# Fitting a nanobody to holo-[acyl-carrier-protein] synthase

How does a binder cover greasy side chains without stranding the charges beside them? This site on holo-[acyl-carrier-protein] synthase from *Clostridium acetobutylicum* poses that problem, mixing phenylalanines with acidic and basic residues across helices, strands and loops.

Target sequence: MIKGVGVDIIEINRVKNAIDRNYKFIEKLFSRREIAYIKAEKTKAQYIAGRFSAKEAVSKALGTGFRGFSFKNIEIHKDDLGKPIVVLNGGARAIAEGYGKYQVQLSISHDREKAIAYAVLEVF

Starting nanobody: QVQLVESGGGSVQAGGSLRLSCAASGYTVIDYNNGWFRQAPGKEREGVAALSSPLLRTYYADSVKGRFTVSLDNAKNTVYLQMNSLKPEDTALYYCAATDSSVIGLLNPGNYDYWGQGTQVTVSA

In silico complex, binder last:
Amino acid sequence: MIKGVGVDIIEINRVKNAIDRNYKFIEKLFSRREIAYIKAEKTKAQYIAGRFSAKEAVSKALGTGFRGFSFKNIEIHKDDLGKPIVVLNGGARAIAEGYGKYQVQLSISHDREKAIAYAVLEVF
Amino acid sequence: QVQLVESGGGSVQAGGSLRLSCAASGYTVIDYNNGWFRQAPGKEREGVAALSSPLLRTYYADSVKGRFTVSLDNAKNTVYLQMNSLKPEDTALYYCAATDSSVIGLLNPGNYDYWGQGTQVTVSA
């Protein structure tokens, strides 16, 4: 069944401004593997905005409200076809496993100004 | 060595405004998540507003949306809470708080490592 849904939208310029201030902020928000993907990307601000909104959307789908866990606990990877996949660790995984067997579906889209992510938590 | 000192509290009539300041030392405000919390007598401490780092997104409790604004001045190393259209229900001891942790849920007081002493806000009918 669908246990939760989450959506998040972010202005790409927020990410551009954060990069301009101190690009190393990505080390606080992203895992080493995710940083490797970021470094390979041509349009870094757009990519980061999409992945950040994805983490927020997944958090909302988990139903965490005001509960806290690290942004690194929600990792966005790719499958062989380039489709984004969600890997939950730490506190985020504990919440999802508390519901039972689960799967998180994710879609990310953008235009020139904004990135949006949509997440669905399925529980079996 | 992190220190947070609130100021700007006081008494005001309903409908009035106050601006709280949180002077920070031992860290740079733009590099941390900064939050405002309040506690009324007999109630639990609750999140009011937060300003995330590094993306500078703002988060507000539903009860204060449209009336309160969180901001910072990095040159003064100070975080602000502008409180407009104040109601008697806003009466509480207000705290600022900070964390360098990259957490989701910035209105949860349990996610913050450093706290100020609080400043009293009293709103009369």

All structures and binding outcomes here came from computation, and none was measured. Residues are numbered sequentially along each chain, without an antibody numbering scheme.

The 125-residue nanobody met the target with all three of its binding loops, CDR1, CDR2 and CDR3. Each mutant was built on, and compared with, the current lead, which at first was the starting design.

## 1. V103D

V103, in CDR3, only grazed the target's F69, S70 and F71. Binding under V103D was predicted to be impaired, and the mutation was dropped. The aspartate still brushed F69 and S70 but found no charged partner, so it may have shed water without compensation.

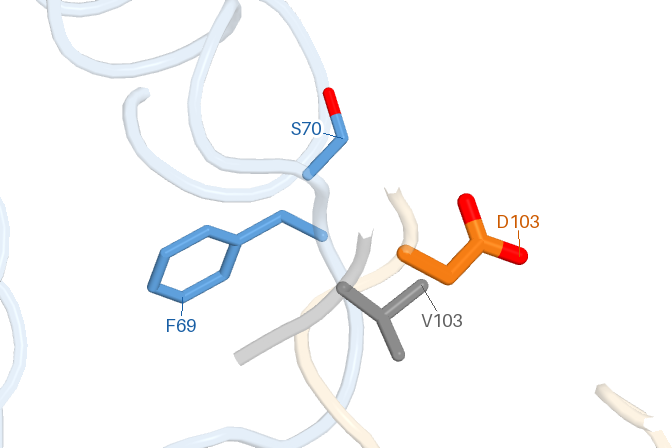
V103D beside target F69 and S70, with the old side chain in gray, the new one in orange and target residues in blue. Only one of the repeated predictions is pictured each time, with dashes for its possible hydrogen bonds; the text counts only contacts that most of the models share.

## 2. S102H

S102, also in CDR3, lay against target K28, hydrogen-bonded to its backbone, and made a backbone-to-backbone hydrogen bond with target F71. Our calculations indicated that S102H was roughly neutral toward complex formation, so the current lead stayed. Histidine kept the packing on K28 without the hydrogen bonds, suggesting that they were dispensable here.

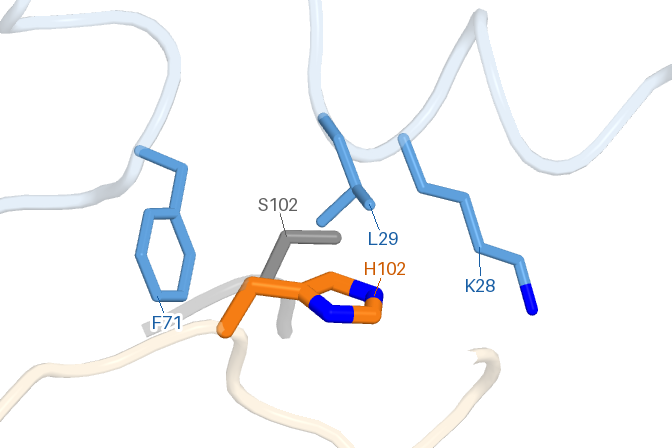
S102H with target K28, L29 and F71.

## 3. S102W

S102W put a larger ring in place of the same serine, next to target K28 and F71. Per the model, it probably impaired recognition, and it was discarded. Tryptophan packed against target K28 and L29 and kept the F71 bond. It lost the hydrogen bond to K28, but so had histidine, making excess bulk the likelier explanation.

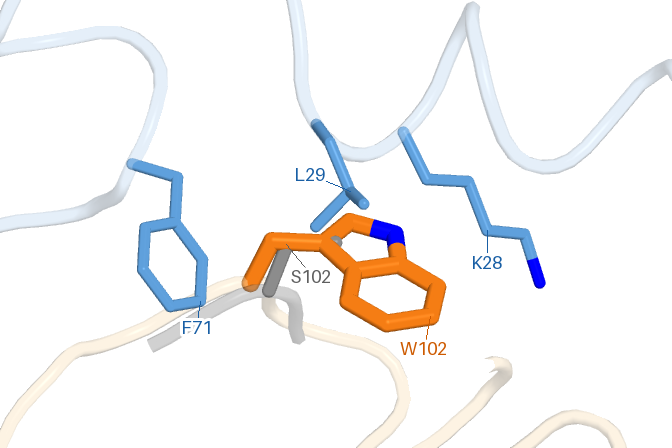
S102W with target K28, L29 and F71.

## 4. S102N

S102N offered a modestly sized amide for the serine's contacts with target K28 and F71. Introducing it left predicted affinity about the same, and serine was retained. Asparagine reproduced the original packing and hydrogen bonds, apparently adding nothing useful.

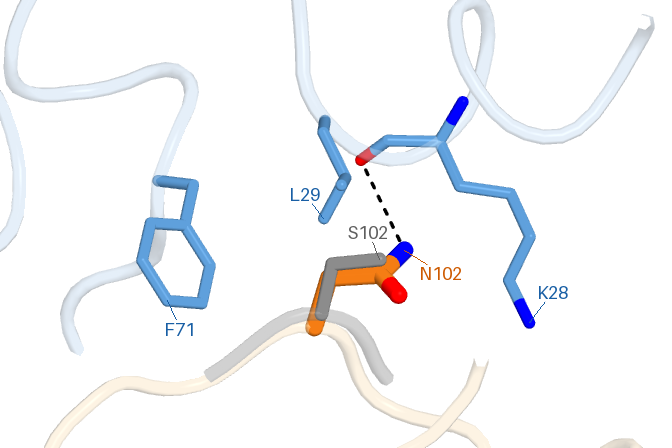
S102N with target K28, L29 and F71.

## 5. I104M

I104, in CDR3, rested on the target's S59, F69 and F71, its backbone bonded to that of F69. In this binder, I104M improved modelled binding, and the mutant became the current lead.

Methionine kept those contacts and also reached target K55, E56 and S70. Its longer, unbranched side chain probably followed the surface better than isoleucine could. Elsewhere, binder D100 gained a salt bridge with target K28, while binder S102 lost its hydrogen bond to that residue.

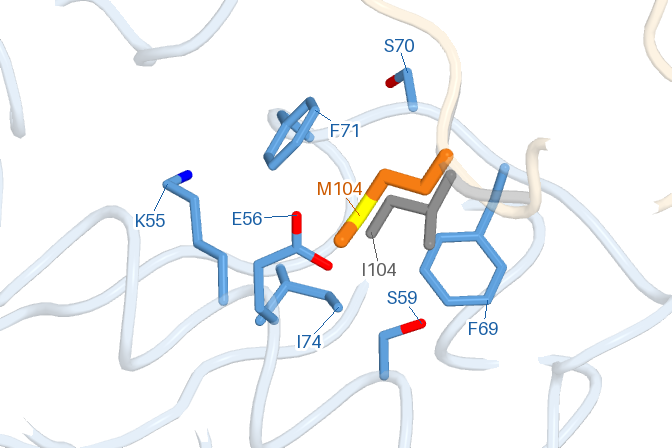
I104M among target K55, E56, S59, F69, S70, F71 and I74.

## 6. M104A and N108S

This mutant shortened both M104, which spanned the target patch from K55 to F71, and CDR3's N108, which hydrogen-bonded to the backbone of target F66. Predicted binding was impaired, and the pair was rejected. Alanine kept only the F69 and F71 contacts, and serine merely skimmed F66. Either the lost packing or the lost hydrogen bond could have been responsible.

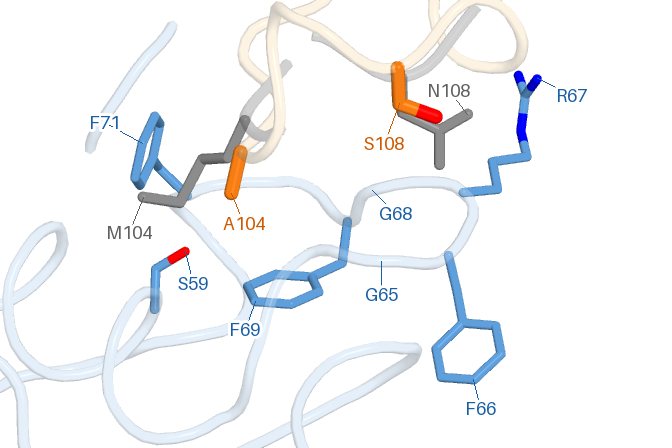
M104A and N108S with target S59, G65 through F69, and F71.

## 7. D100E and S102A

In CDR3, D100 held the salt bridge to target K28, and S102 the backbone bond to target F71. Our calculations indicated that D100E with S102A disfavored complex formation, so neither was kept. Alanine preserved the backbone bond, but glutamate made no stable contact. The longer acid may have been poorly placed for K28, although removing the serine hydroxyl could also have mattered.

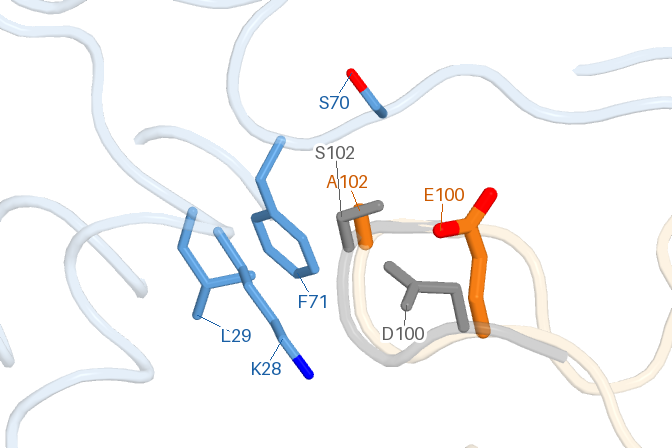
D100E and S102A with target K28, L29, S70 and F71.

## 8. V103M

V103M lengthened the valine that sat lightly against target F69 and F71. Per the model, recognition probably remained intact, and the current lead was unchanged. Methionine settled on target G68, a contact that evidently offered little net benefit.

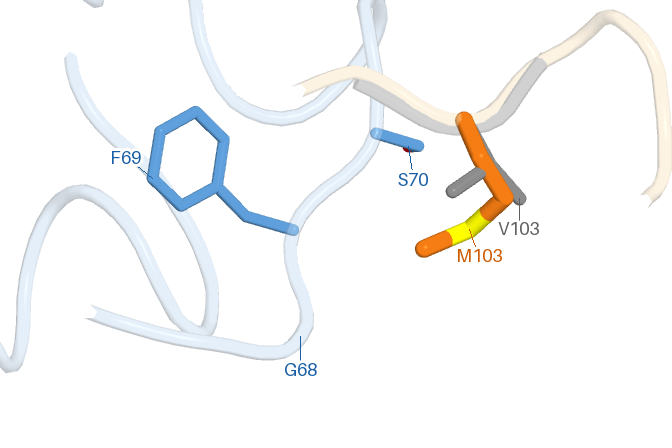
V103M beside target G68, F69 and S70.

## 9. R57K and S102H

R57, in CDR2, formed salt bridges with target D8 and E56, hydrogen-bonded to the backbone of I9, and packed on I10 and F52. S102 held its backbone bond to target F71. Introducing R57K and S102H lowered predicted affinity, and both were set aside.

Lysine kept only the D8 bridge. Histidine retained the F71 bond and lay against target K28 and L29, while binder D100 lost its salt bridge. Since S102H alone had been neutral in the starting design, R57K was the likelier cause: an amine cannot bridge partners as arginine's broad guanidinium group can.

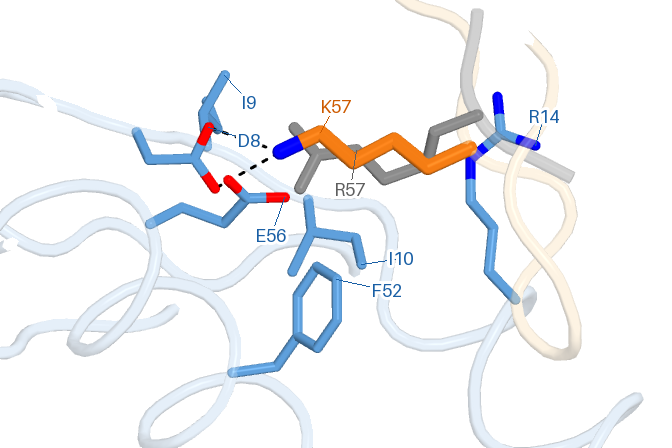
R57K with target D8, I9, I10, R14, F52 and E56.

## 10. S52L and V103S

CDR2's S52 had no stable target contact, and V103 only grazed target F69 and F71. Together, S52L and V103S improved modelled binding, giving a new current lead.

Leucine nestled against target F52 and F71, while the new serine stayed peripheral. Binder S102 gained a hydrogen bond to target S70, and D100 lost its salt bridge. Covering the aromatic rings with leucine was a plausible source of the gain, but neither mutation was tested alone.

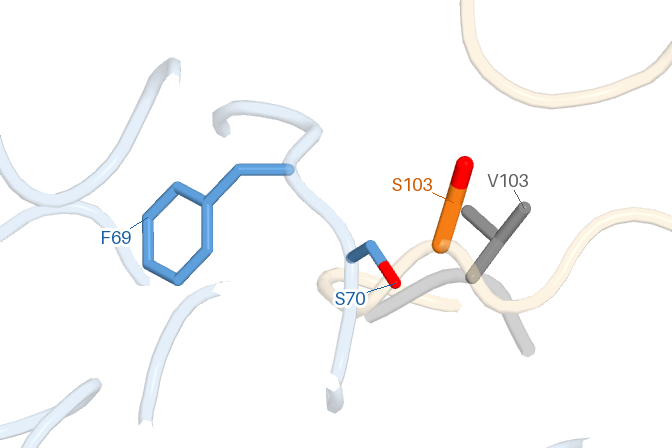
V103S, one of this mutant's two mutations, beside target F69 and S70.

## 11. I30W

I30, in CDR1, leaned on target R21. Binding under I30W was predicted to be preserved, and isoleucine stayed. Tryptophan leaned on the same arginine and found no further partner, so its extra surface seemed to go unused.

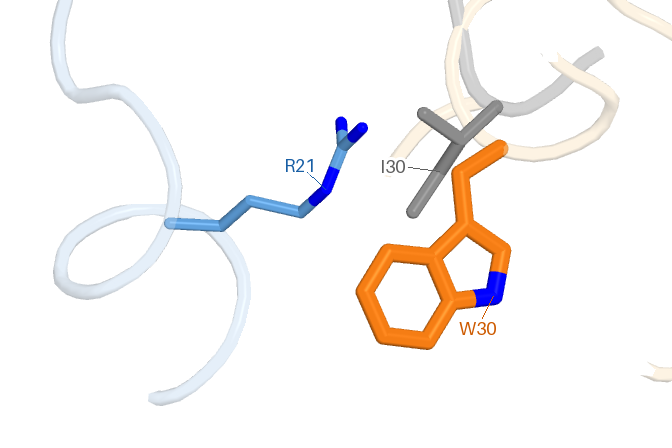
I30W beside target R21.

## 12. L56D

L56, in CDR2, made a backbone hydrogen bond with target R14. Our calculations indicated that L56D disfavored complex formation, and it was not kept. Aspartate retained that bond and even added a salt bridge to R14, but binder R57 now sat near the like charge of target K60. That repulsion, or the cost of dehydrating the acid, may have outweighed the new ion pair.

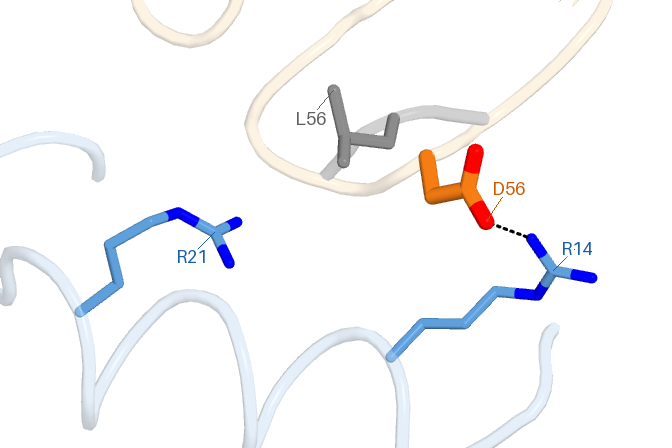
L56D with target R14 and R21.

## 13. I30L

I30L rearranged the branching of the side chain resting on target R21. Per the model, it probably left recognition intact, and the current lead stood. Leucine made the same contact, suggesting little demand for a precise shape.

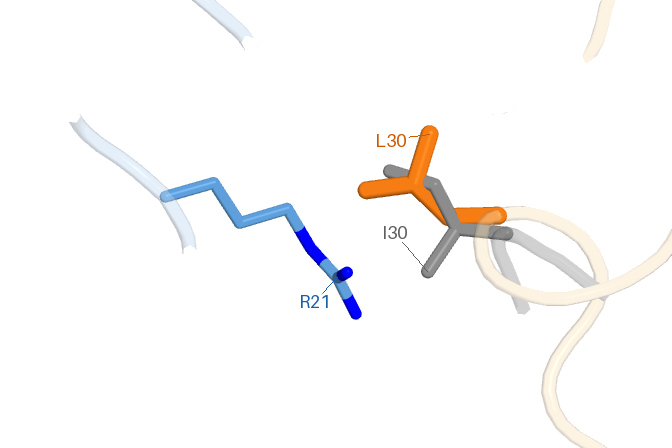
I30L beside target R21.

## 14. P54Y

P54, in CDR2, packed on target F25 and hydrogen-bonded through its backbone to target R21. Introducing P54Y raised predicted affinity, and this mutant became the current lead. Tyrosine kept both contacts and extended to target N22. Its broad ring probably covered this surface more fully, and removing proline may also have let the loop adjust.

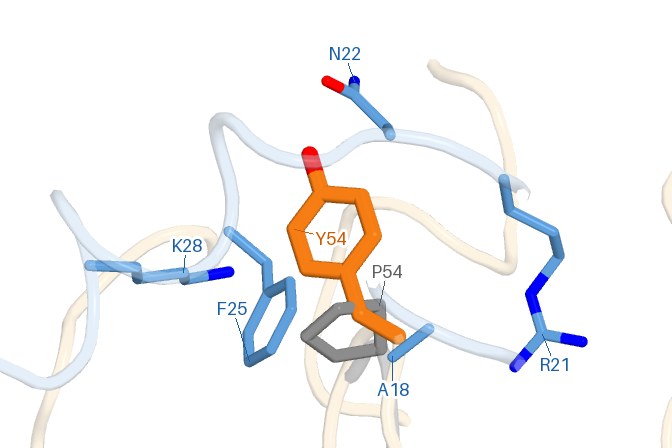
P54Y among target A18, R21, N22, F25 and K28.

## 15. I30L

I30L was tried again, now with Y54 in the binder and I30 still against target R21. It had essentially no effect on modelled binding and was not adopted. Leucine only brushed R21 this time, a further hint that this packing contributed little.

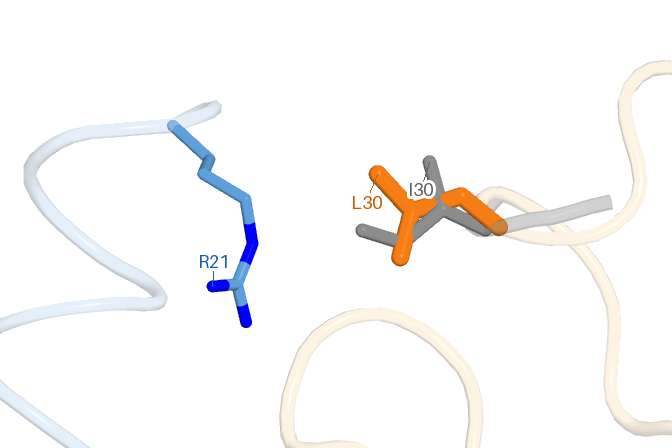
I30L beside target R21.

## 16. S53A and Y59N

In CDR2, S53 hydrogen-bonded to target K28, while Y59 both hydrogen-bonded to and packed on target E56. Binding under S53A and Y59N was predicted to be severely impaired, and the mutant was discarded.

Neither replacement made a stable contact. Binder D31 also lost its backbone bond to target K28, and binder Y54 let go of target R21 and N22. Removing these hydroxyl anchors probably shifted the loops, though their separate contributions remained unknown.

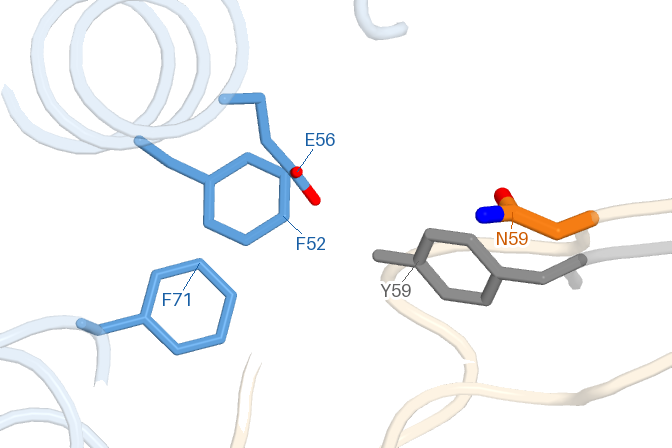
Y59N, one of this mutant's two mutations, with target F52, E56 and F71.

## 17. N108T

By now, N108 only skimmed the target's G65, F66 and R67. Our calculations indicated that N108T was about neutral toward complex formation, so asparagine remained. Threonine just brushed F66, consistent with a position that had little left to lose.

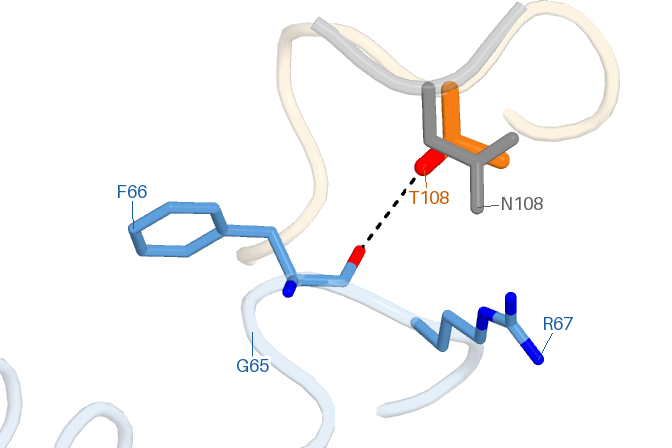
N108T beside target G65, F66 and R67.

## 18. I30E and Y54H

I30 rested on target R21, while Y54 bonded to R21 through its backbone and packed on target N22 and F25. Per the model, I30E with Y54H probably impaired recognition severely, and the pair was rejected.

Glutamate formed a salt bridge with R21, as did binder D31, but histidine kept only F25. The hydrogen bonds from binder S53 to target K28 and from binder S102 to target F71 also disappeared. The new ion pairs apparently could not offset this wider disruption, which could not be assigned to either mutation alone.

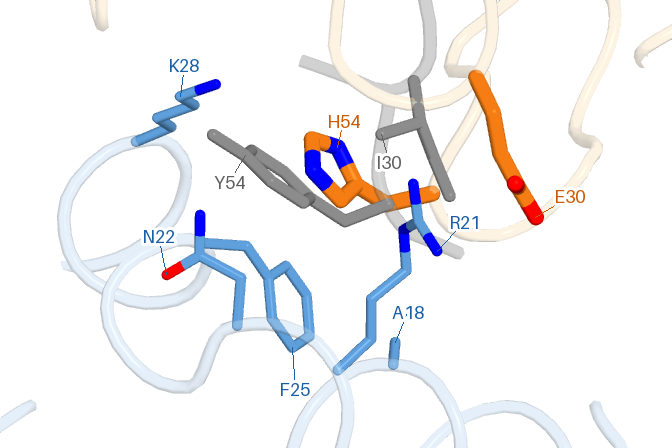
I30E and Y54H with target A18, R21, N22, F25 and K28.

## What this target wants from a binder

The best design was mutant 14, carrying S52L, P54Y, V103S and I104M. It was predicted to bind far better than the start, with a confidently modelled interface.

Final nanobody: QVQLVESGGGSVQAGGSLRLSCAASGYTVIDYNNGWFRQAPGKEREGVAALLSYLLRTYYADSVKGRFTVSLDNAKNTVYLQMNSLKPEDTALYYCAATDSSSMGLLNPGNYDYWGQGTQVTVSA

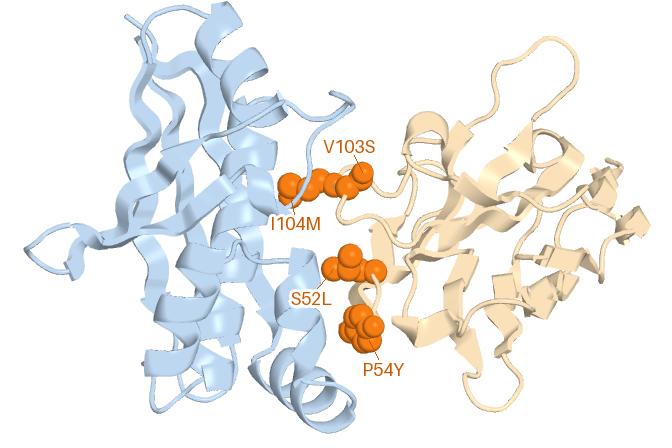
The final complex, with the target in pale blue, the binder in pale orange and the mutated side chains as orange spheres.

The predictions favored broader packing around the target's phenylalanines. The clearest cases were a long, flexible methionine at binder position 104, against target F69 and F71, and a tyrosine at 54, against target N22 and F25. Leucine at 52, touching target F52 and F71, was favored in combination with serine at 103. Binder L55 covered target V15, F25 and F52 but was never varied.

The predictions also favored keeping CDR2's polar anchors, although each was changed only in a double mutant: arginine at 57 for target D8 and E56, tyrosine at 59 for target E56, and serine at 53 for target K28. Binder positions 30, 102 and 108 tolerated some substitutions without a predicted gain.

The choices to avoid, by these calculations, were tryptophan at binder position 102 and aspartate at 56 or 103. Both mutants that placed a new acid against a target arginine formed a salt bridge, yet both were predicted to bind worse.